# Nanobody edits against a Sordariomycetes 3CxxC-type domain-containing protein

Target, a 3CxxC-type domain-containing protein (possibly one domain of it): MATKLSKLKRQAKALYMFPTLHHEITKTVSSDISKIWFSKKSDEANKEYSTHVMGKFRCDNGDCSNHGWSSKKIAILIRGFSGNGYNAVVFNQRCQSCNQLGSLMLDKTSYIERVSYRLKKWAGVKLEGQPHAITQGLPHKPELCEGCKRGYCQNRITRGDSNEASFEDE

Starting nanobody: QVQLVESGGGLVQAGGSLRLSCAASGFTVSTRGMAWYRQAPGKEREWVAAINWDGDDTKYADSVKGRFTISRDNAKNTVYLQMNSLKPEDTAVYYCYVLRVREYWGQGTQVTVSA

Folding the sequences together gives this model.
Amino acid sequence: MATKLSKLKRQAKALYMFPTLHHEITKTVSSDISKIWFSKKSDEANKEYSTHVMGKFRCDNGDCSNHGWSSKKIAILIRGFSGNGYNAVVFNQRCQSCNQLGSLMLDKTSYIERVSYRLKKWAGVKLEGQPHAITQGLPHKPELCEGCKRGYCQNRITRGDSNEASFEDE
Amino acid sequence: QVQLVESGGGLVQAGGSLRLSCAASGFTVSTRGMAWYRQAPGKEREWVAAINWDGDDTKYADSVKGRFTISRDNAKNTVYLQMNSLKPEDTAVYYCYVLRVREYWGQGTQVTVSA
């Protein structure tokens, strides 16, 4: 019983969604997109884009001397649905010292900026260049990044977008 | 309906090779990151390898790096795991994995490496 519960808790913490940030996303895109909607249940995503957000992690292992780390390369998978629907999955990272999943303290500004930009781009809004993502952060191995373990460590456009490579240069 | 069906497992002597296949249906693998995991008896499921949707970025667990290769054949909607220089500690059930709205796992294929 305890082992199964521990396994379930560990797996449930590998992925994050932030539905409460939908209000901020709505405000940010409101001048360009009349309605957007958030759903964590839709299997009907017809657009996906993976990129990075920023934040800090706390190591919750009381036996570990590493208290936490910052990352500017936290993997996020943004999904688009018909009618300007979306969701976004933010991937956890593991402590370099003890390999336990961290507790994410998301940089909400980076999340709002990245998700809003992507939604506007999918809606056909002409956009100026996006601010360059911070390129330096703590290095980590693929085994420490739940996004890398799932193939979502690089910026990728999957469908519904042009074959233009300009965004991938970020 | 999303399905992942692994095949290609079996019994092999140490030092041998196997190629696992993961046939997908209900979605197109060429638009998804895909991964392989494994679970040995009495152990937690562990990550083995991942590939991005166009195949130009692959990642491997340190324990298999240099011995295992993940690849895809988009025409067949299939992802592969080529396993070379197999060791008894590679004995496990191997699972194919995809994240769409939720996580999907295959049924698994058994790999047994004898000494």

The site combined a helical patch (target Pro142, Glu143, Lys149, Arg150), strand residues (Glu48, Arg79, Phe91) and loops carrying Asp43, Lys141 and Tyr152. The nanobody initially met it with all three CDR loops and with framework residues, including Trp47 and Asp62. Numbering is sequential along each chain, without an antibody scheme. All structures and binding outcomes were computed, and none has been checked by experiment.

## 1. p.Gly33Arg and p.Val101Ile

Combining p.Gly33Arg in CDR1 with p.Val101Ile in CDR3 was predicted to be very harmful. Binder Gly33 had made a backbone hydrogen bond to target Tyr152, while Val101 rested against target Lys41, Ser42 and Asp43. Both edits added bulk, possibly crowding the interface, and no reliable pose emerged.

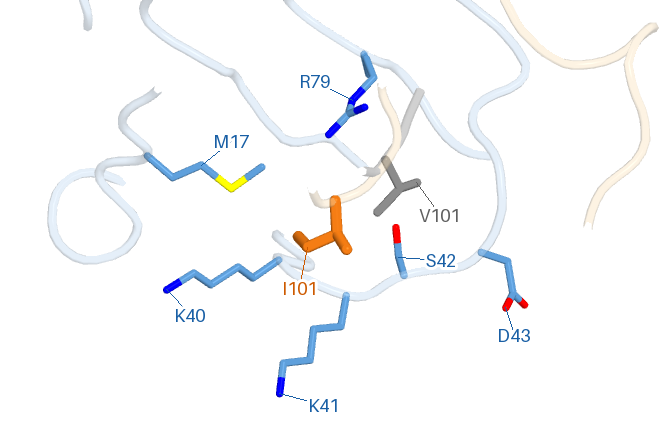
The p.Val101Ile edit near target Lys41, Ser42 and Asp43, with the old side chain gray, the new one orange and target residues blue. These views use one predicted model apiece and draw its polar contacts as dashes; the discussion ignores those that don't recur across predictions.

## 2. p.Trp53Gln and p.Asp54Arg

The calculation strongly disfavored the CDR2 pair p.Trp53Gln and p.Asp54Arg. Binder Trp53 had lain against target Arg156, Ile157 and Thr158, and Asp54 had formed a salt bridge with Arg156. Reversing that charge may have introduced repulsion, although the mutant's position was too uncertain to tell.

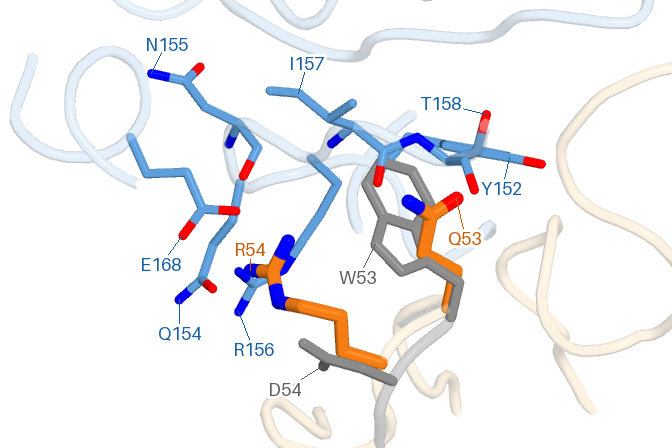
The p.Trp53Gln and p.Asp54Arg edits laid onto the earlier pose, near target Arg156, Ile157 and Thr158.

## 3. p.Asp56Gly and p.Asp57Ser

With p.Asp56Gly and p.Asp57Ser in CDR2, predicted binding was much weaker. Binder Asp56 had paired with target Arg156, and Asp57 had hydrogen-bonded to target Gln154. The mutant lacked both carboxylates and could not be placed reliably; neither removal was tested alone.

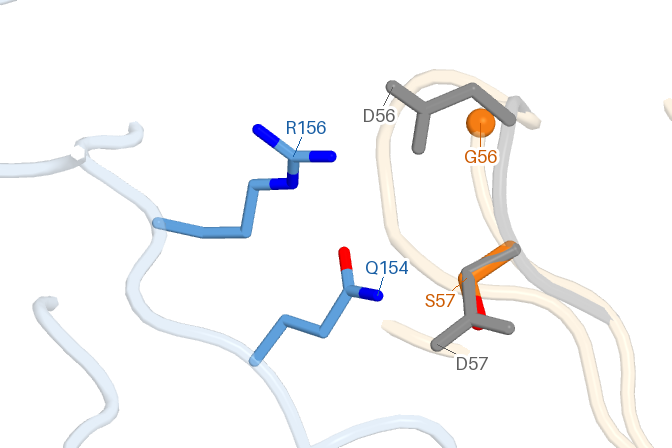
The p.Asp56Gly and p.Asp57Ser edits on the earlier pose, with target Gln154 and Arg156.

## 4. p.Gly33Phe and p.Asp57Tyr

Introducing p.Gly33Phe and p.Asp57Tyr was predicted to do great harm. Aromatic rings replaced two small binder residues that had hydrogen-bonded to target Tyr152 and Gln154, respectively. No credible complex resulted, perhaps because a ring could not fit where glycine's backbone approached the target.

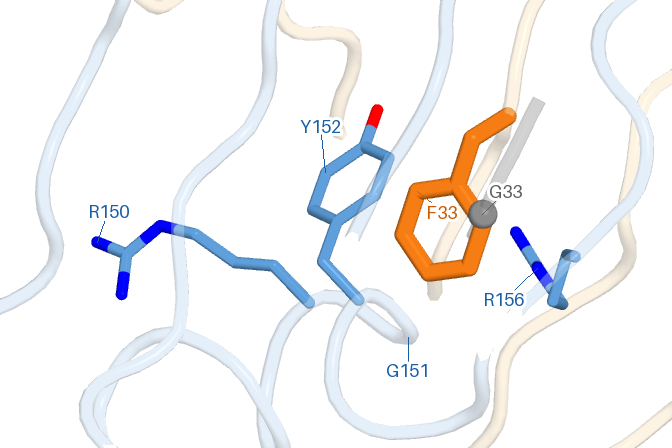
The p.Gly33Phe edit beside target Arg150, Gly151 and Tyr152.

## 5. p.Trp53Pro and p.Asp56Gly

The mutant carrying p.Trp53Pro and p.Asp56Gly was predicted to bind far more weakly. It gave up the binder's tryptophan, which had covered target Arg156 to Thr158, and an acidic partner for Arg156. Proline restricts a backbone while glycine loosens it, so CDR2 may also have changed shape. The pose remained unresolved.

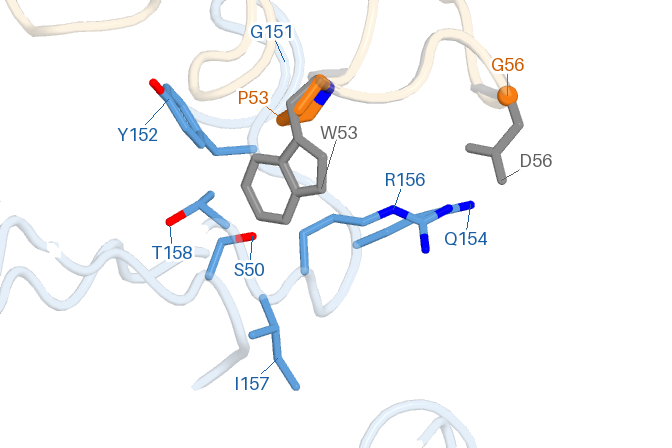
The p.Trp53Pro and p.Asp56Gly edits superposed on the earlier pose, near target Arg156, Ile157 and Thr158.

## 6. p.Arg32Pro and p.Ala50Gly

Together, p.Arg32Pro in CDR1 and p.Ala50Gly in CDR2 were heavily disfavored by the calculation. Binder Arg32's salt bridge with target Glu48 gave way to proline's faint contact with Glu48 and Tyr152. Ala50 had nestled against target Lys149 and Arg150, whereas glycine only grazed Lys149. Binder Leu99 gained contact with target Leu15 and Arg100 took over pairing with Glu48, apparently without compensating.

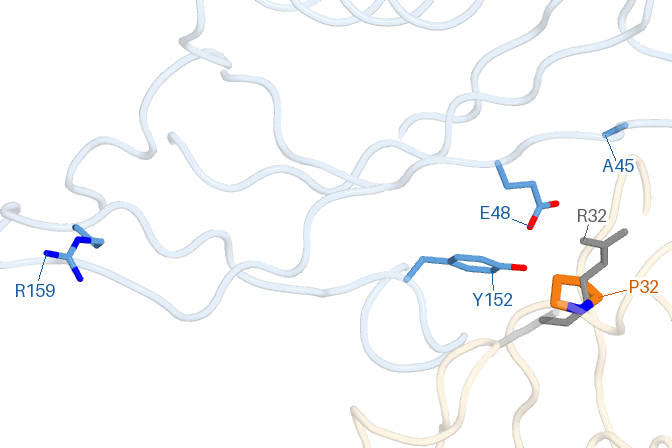
The p.Arg32Pro edit with target Glu48, Tyr152 and Arg159.

## 7. p.Trp53Gln and p.Val101Gly

Pairing p.Trp53Gln with p.Val101Gly was predicted to be helpful, and this mutant became the best design so far. Binder residue 53 left target Arg156 to Thr158 and lightly touched Glu48, Gly151 and Tyr152. Gly101 merely brushed target Ser42, Asp43 and Arg79.

Binder Ala50 lost its contact with target Arg150, and Leu99 its backbone hydrogen bond to target Tyr152. An unfavorable approach between binder Arg32 and target Arg159 also disappeared. Smaller side chains may have allowed easier seating, but neither edit could be credited separately. The result also suggested that glutamine alone did not account for mutant 2.

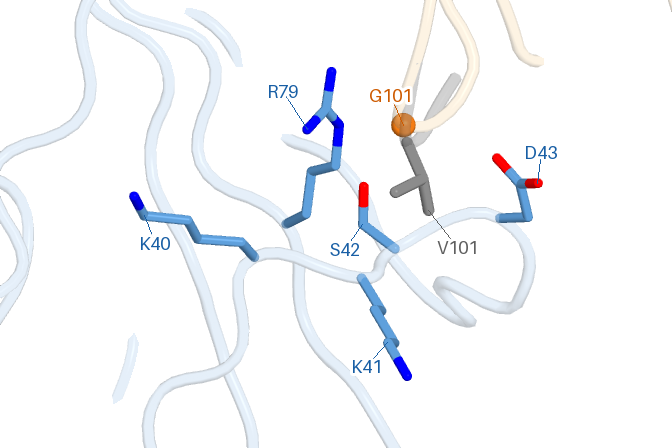
The p.Val101Gly edit near target Ser42, Asp43 and Arg79.

## 8. p.Ile51Val and p.Tyr104Pro

Predicted binding fell sharply with p.Ile51Val in CDR2 and p.Tyr104Pro in CDR3. Binder Ile51 had scarcely reached target Gly151, but Tyr104 had hydrogen-bonded to target Asp43. Proline could not supply that bond and may have distorted the loop. No dependable pose was found.

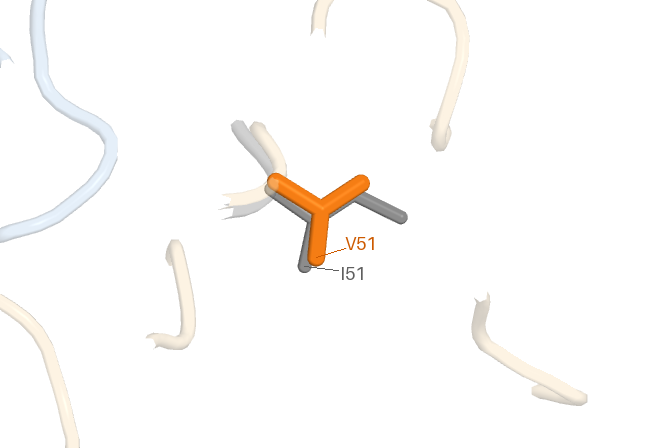
The p.Ile51Val edit laid onto the earlier pose, with no target residue close enough to draw.

## 9. p.Gly33Gln and p.Tyr104Trp

The calculation strongly disfavored p.Gly33Gln with p.Tyr104Trp and left the binding mode uncertain. Glutamine added a side chain where the binder's backbone had met target Tyr152. Tryptophan kept position 104 aromatic but lacked the hydroxyl suited to bonding with target Asp43. Either could have been responsible.

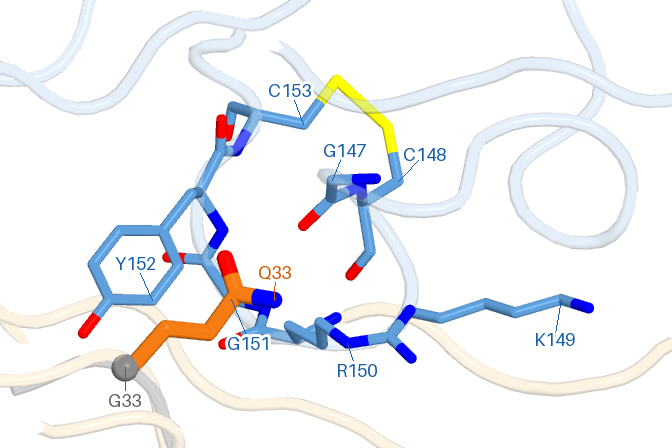
The p.Gly33Gln edit on the earlier pose, beside target Gly147 to Cys153.

## 10. p.Thr31Leu and p.Arg32Asn

The CDR1 edits p.Thr31Leu and p.Arg32Asn were predicted to weaken binding. Binder residue 31 made only marginal contact with target Glu48 before and after. Asn32, shorter than arginine and uncharged, skimmed target Glu48 and Tyr152 without a salt bridge. As in mutant 6, losing arginine's pairing was a plausible cause.

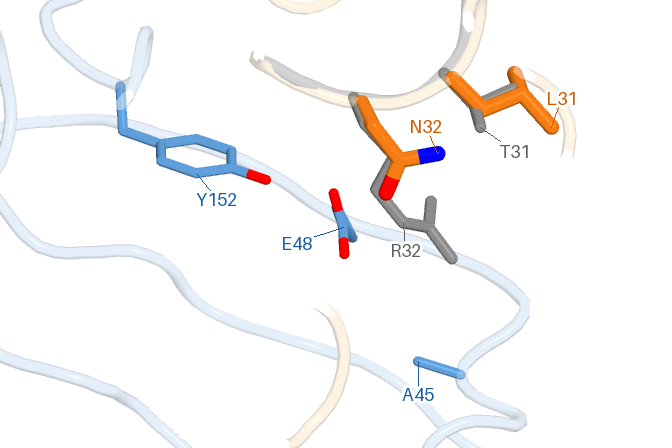
The p.Thr31Leu and p.Arg32Asn edits with target Ala45, Glu48 and Tyr152.

## 11. p.Ala50Tyr and p.Gln53Trp

Making p.Ala50Tyr while restoring tryptophan through p.Gln53Trp was predicted to be severely harmful, with no trustworthy pose. Binder Ala50 had sat against target Lys149, and Gln53 at the edge of target Glu48, Gly151 and Tyr152. Since the starting design had accommodated Trp53, an oversized Tyr50 was the likelier, though unproven, problem.

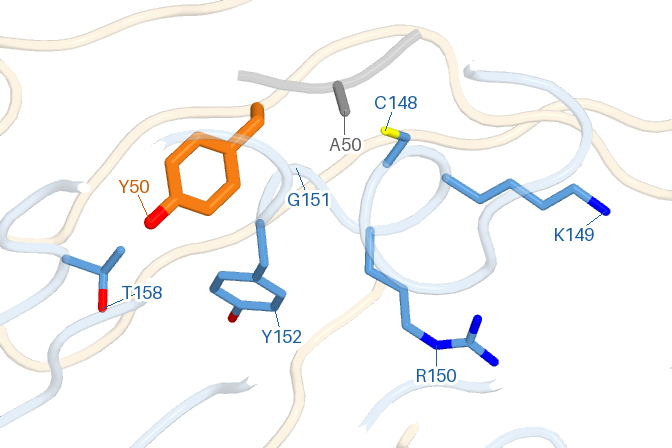
The p.Ala50Tyr edit near target Lys149, Arg150 and Tyr152.

## 12. p.Arg102Val and p.Tyr104Arg

Much weaker binding was predicted for the CDR3 pair p.Arg102Val and p.Tyr104Arg. Binder Arg102 had only grazed target Asp43, to which Tyr104 was hydrogen-bonded. Moving the positive charge along the loop yielded no convincing complex, suggesting that Asp43 needed suitable geometry as well as an opposite charge.

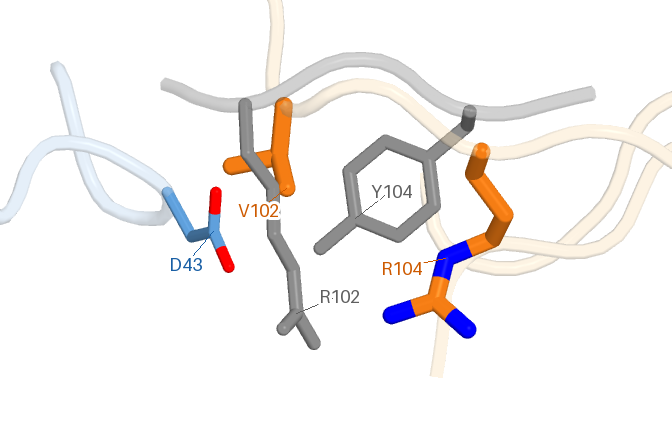
The p.Arg102Val and p.Tyr104Arg edits superposed on the earlier pose, with target Asp43.

## 13. p.Arg100Lys and p.Tyr104Lys

Two CDR3 lysines, p.Arg100Lys and p.Tyr104Lys, were strongly disfavored by the calculation. Binder Arg100 had by then lain against target Asp43 and hydrogen-bonded to its backbone, while Tyr104 also bonded to that residue. The mutant had no reliable placement. Lysine preserved the charge at 100, so suspicion again fell on replacing the tyrosine.

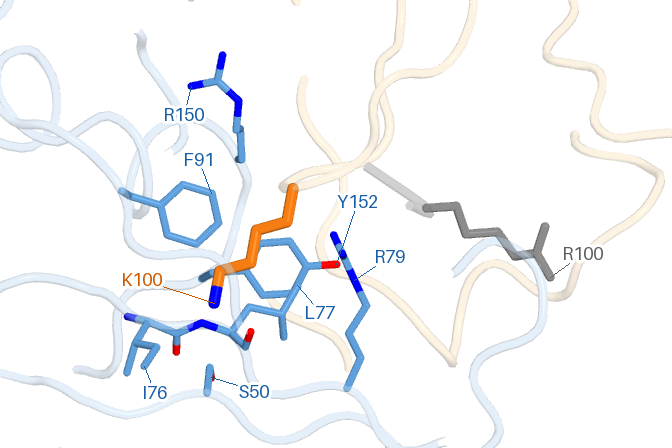
The p.Arg100Lys edit on the earlier pose, near target Arg79, Phe91 and Tyr152.

## 14. p.Gly33Tyr and p.Gly101Asp

The edits p.Gly33Tyr and p.Gly101Asp were predicted to be very harmful. One put a large ring at the binder's backbone contact with target Tyr152; the other put an acid where glycine had brushed target Ser42, Asp43 and Arg79. Crowding or repulsion from Asp43 was conceivable, but no pose was firm enough to distinguish them.

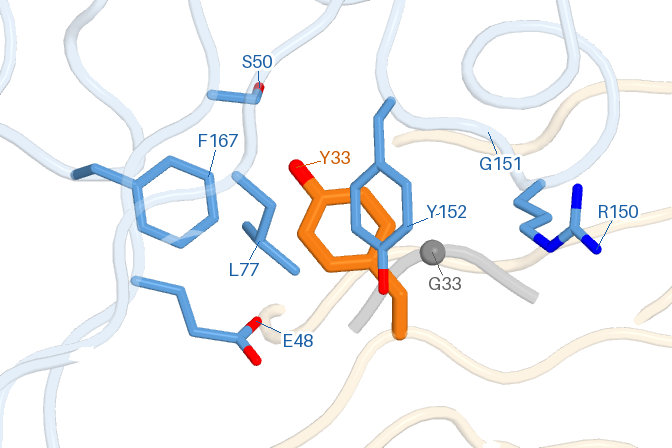
The p.Gly33Tyr edit among target Glu48, Arg150, Gly151 and Tyr152.

## 15. p.Gly33Pro and p.Arg100Asp

With p.Gly33Pro and p.Arg100Asp, the nanobody was predicted to bind far more weakly and could not be positioned with confidence. Proline removed the backbone NH and flexibility of binder Gly33, potentially disrupting its bond to target Tyr152. Aspartate replaced the binder arginine that had engaged target Asp43, possibly setting two negative charges together.

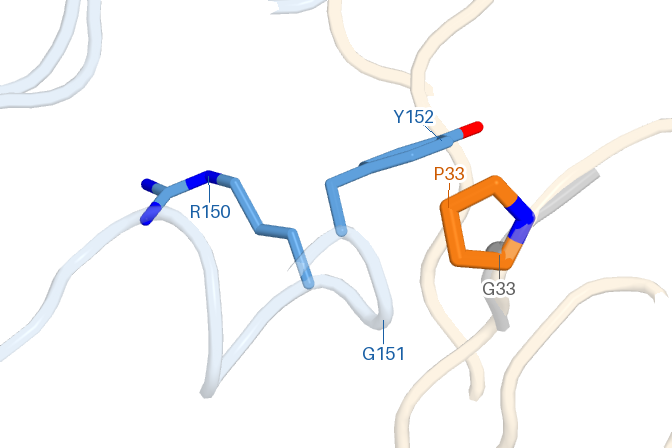
The p.Gly33Pro edit laid onto the earlier pose, with target Arg150, Gly151 and Tyr152.

## 16. p.Asp54Asn and p.Arg100His

The calculation favored p.Asp54Asn with p.Arg100His, and both were carried forward in the best design so far. Binder Asp54 no longer had a persistent target contact, and neutral asparagine made none either. His100 touched target Asp43 only lightly, giving up arginine's hydrogen bond. These contacts did not explain the gain.

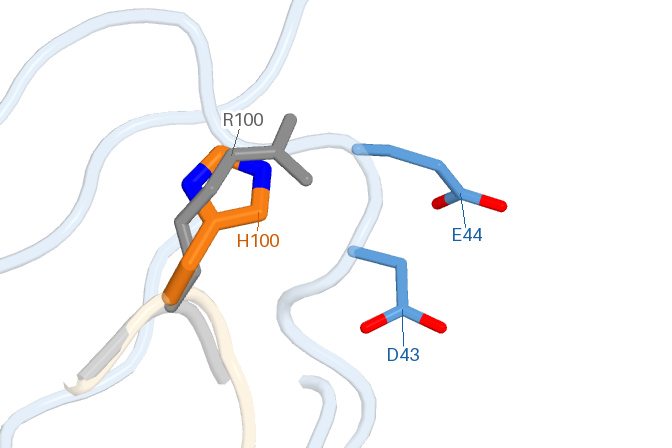
The p.Arg100His edit beside target Asp43 and Glu44.

## 17. p.Asp56Gly and p.His100Arg

Combining p.Asp56Gly with the reversion p.His100Arg was predicted to be harmless but no improvement, so neither was kept. Binder Asp56 now only skimmed target Asn155, and glycine made no lasting contact. Its earlier salt bridge was already gone, which may explain the contrast with mutants 3 and 5. Arg100 regained its bond to the backbone of target Asp43 and paired with target Glu170, without net benefit.

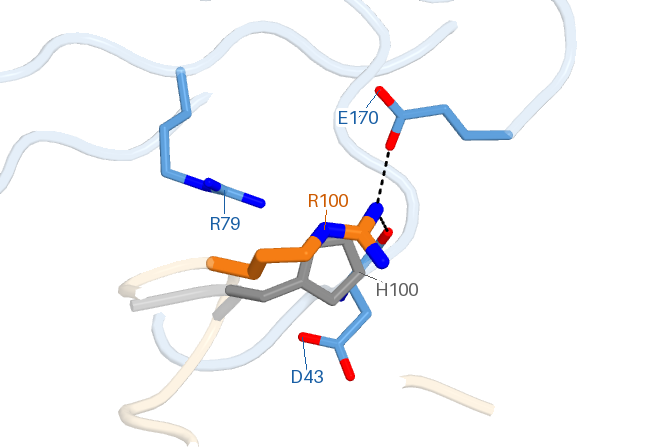
The p.His100Arg edit with target Asp43, Arg79 and Glu170.

## The overall best design

Mutant 16 was the best overall, carrying p.Trp53Gln, p.Asp54Asn, p.Arg100His and p.Val101Gly. It was predicted to bind far more tightly than the starting nanobody, with a confidently modelled interface.

Final sequence: QVQLVESGGGLVQAGGSLRLSCAASGFTVSTRGMAWYRQAPGKEREWVAAINQNGDDTKYADSVKGRFTISRDNAKNTVYLQMNSLKPEDTAVYYCYVLHGREYWGQGTQVTVSA

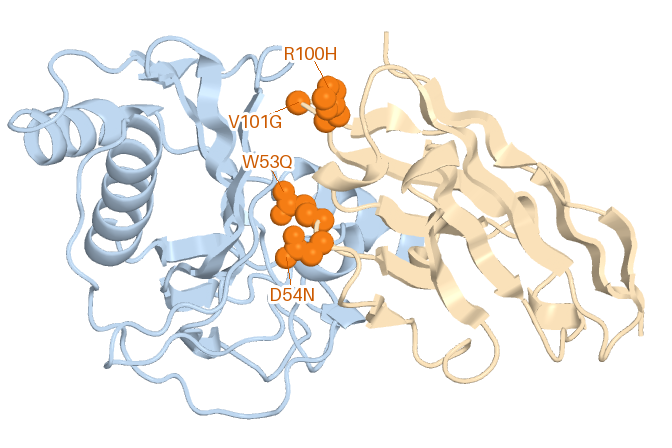
The whole final complex, with the target pale blue, the binder pale orange and side chains differing from the start as orange spheres.

## What the predictions favor at this site

The predictions favor complementary charges at the main contacts: binder Arg32 with target Glu48, Asp62 with target Lys141, and Glu103 with target Arg150, which also hydrogen-bonded to binder Tyr97. Binder Trp47 supplied a broad ring against target Pro142, Glu143 and Lys149, flanked by Lys59 and Ala61, while Leu99 provided hydrophobic contact with target Phe91. Of these binder positions, only 32 was varied.

Small residues appear to suit the close approaches: binder Gly33 at target Tyr152, Ala50 at target Lys149, and Gly101 near the target's Asp43 loop. Polar Gln53 ultimately hydrogen-bonded to target Ser50 and lay against Tyr152. Neutral Asn54 was favored alongside histidine at 100, where arginine also appeared acceptable.

The predictions argue against replacing Gly33, Arg32 or Tyr104, although Tyr104's bond to target Asp43 was not among the final contacts. They also discourage a large ring at 50 or an acid at 100 or 101. Because every mutant carried two edits, these preferences remain inferences about the individual positions.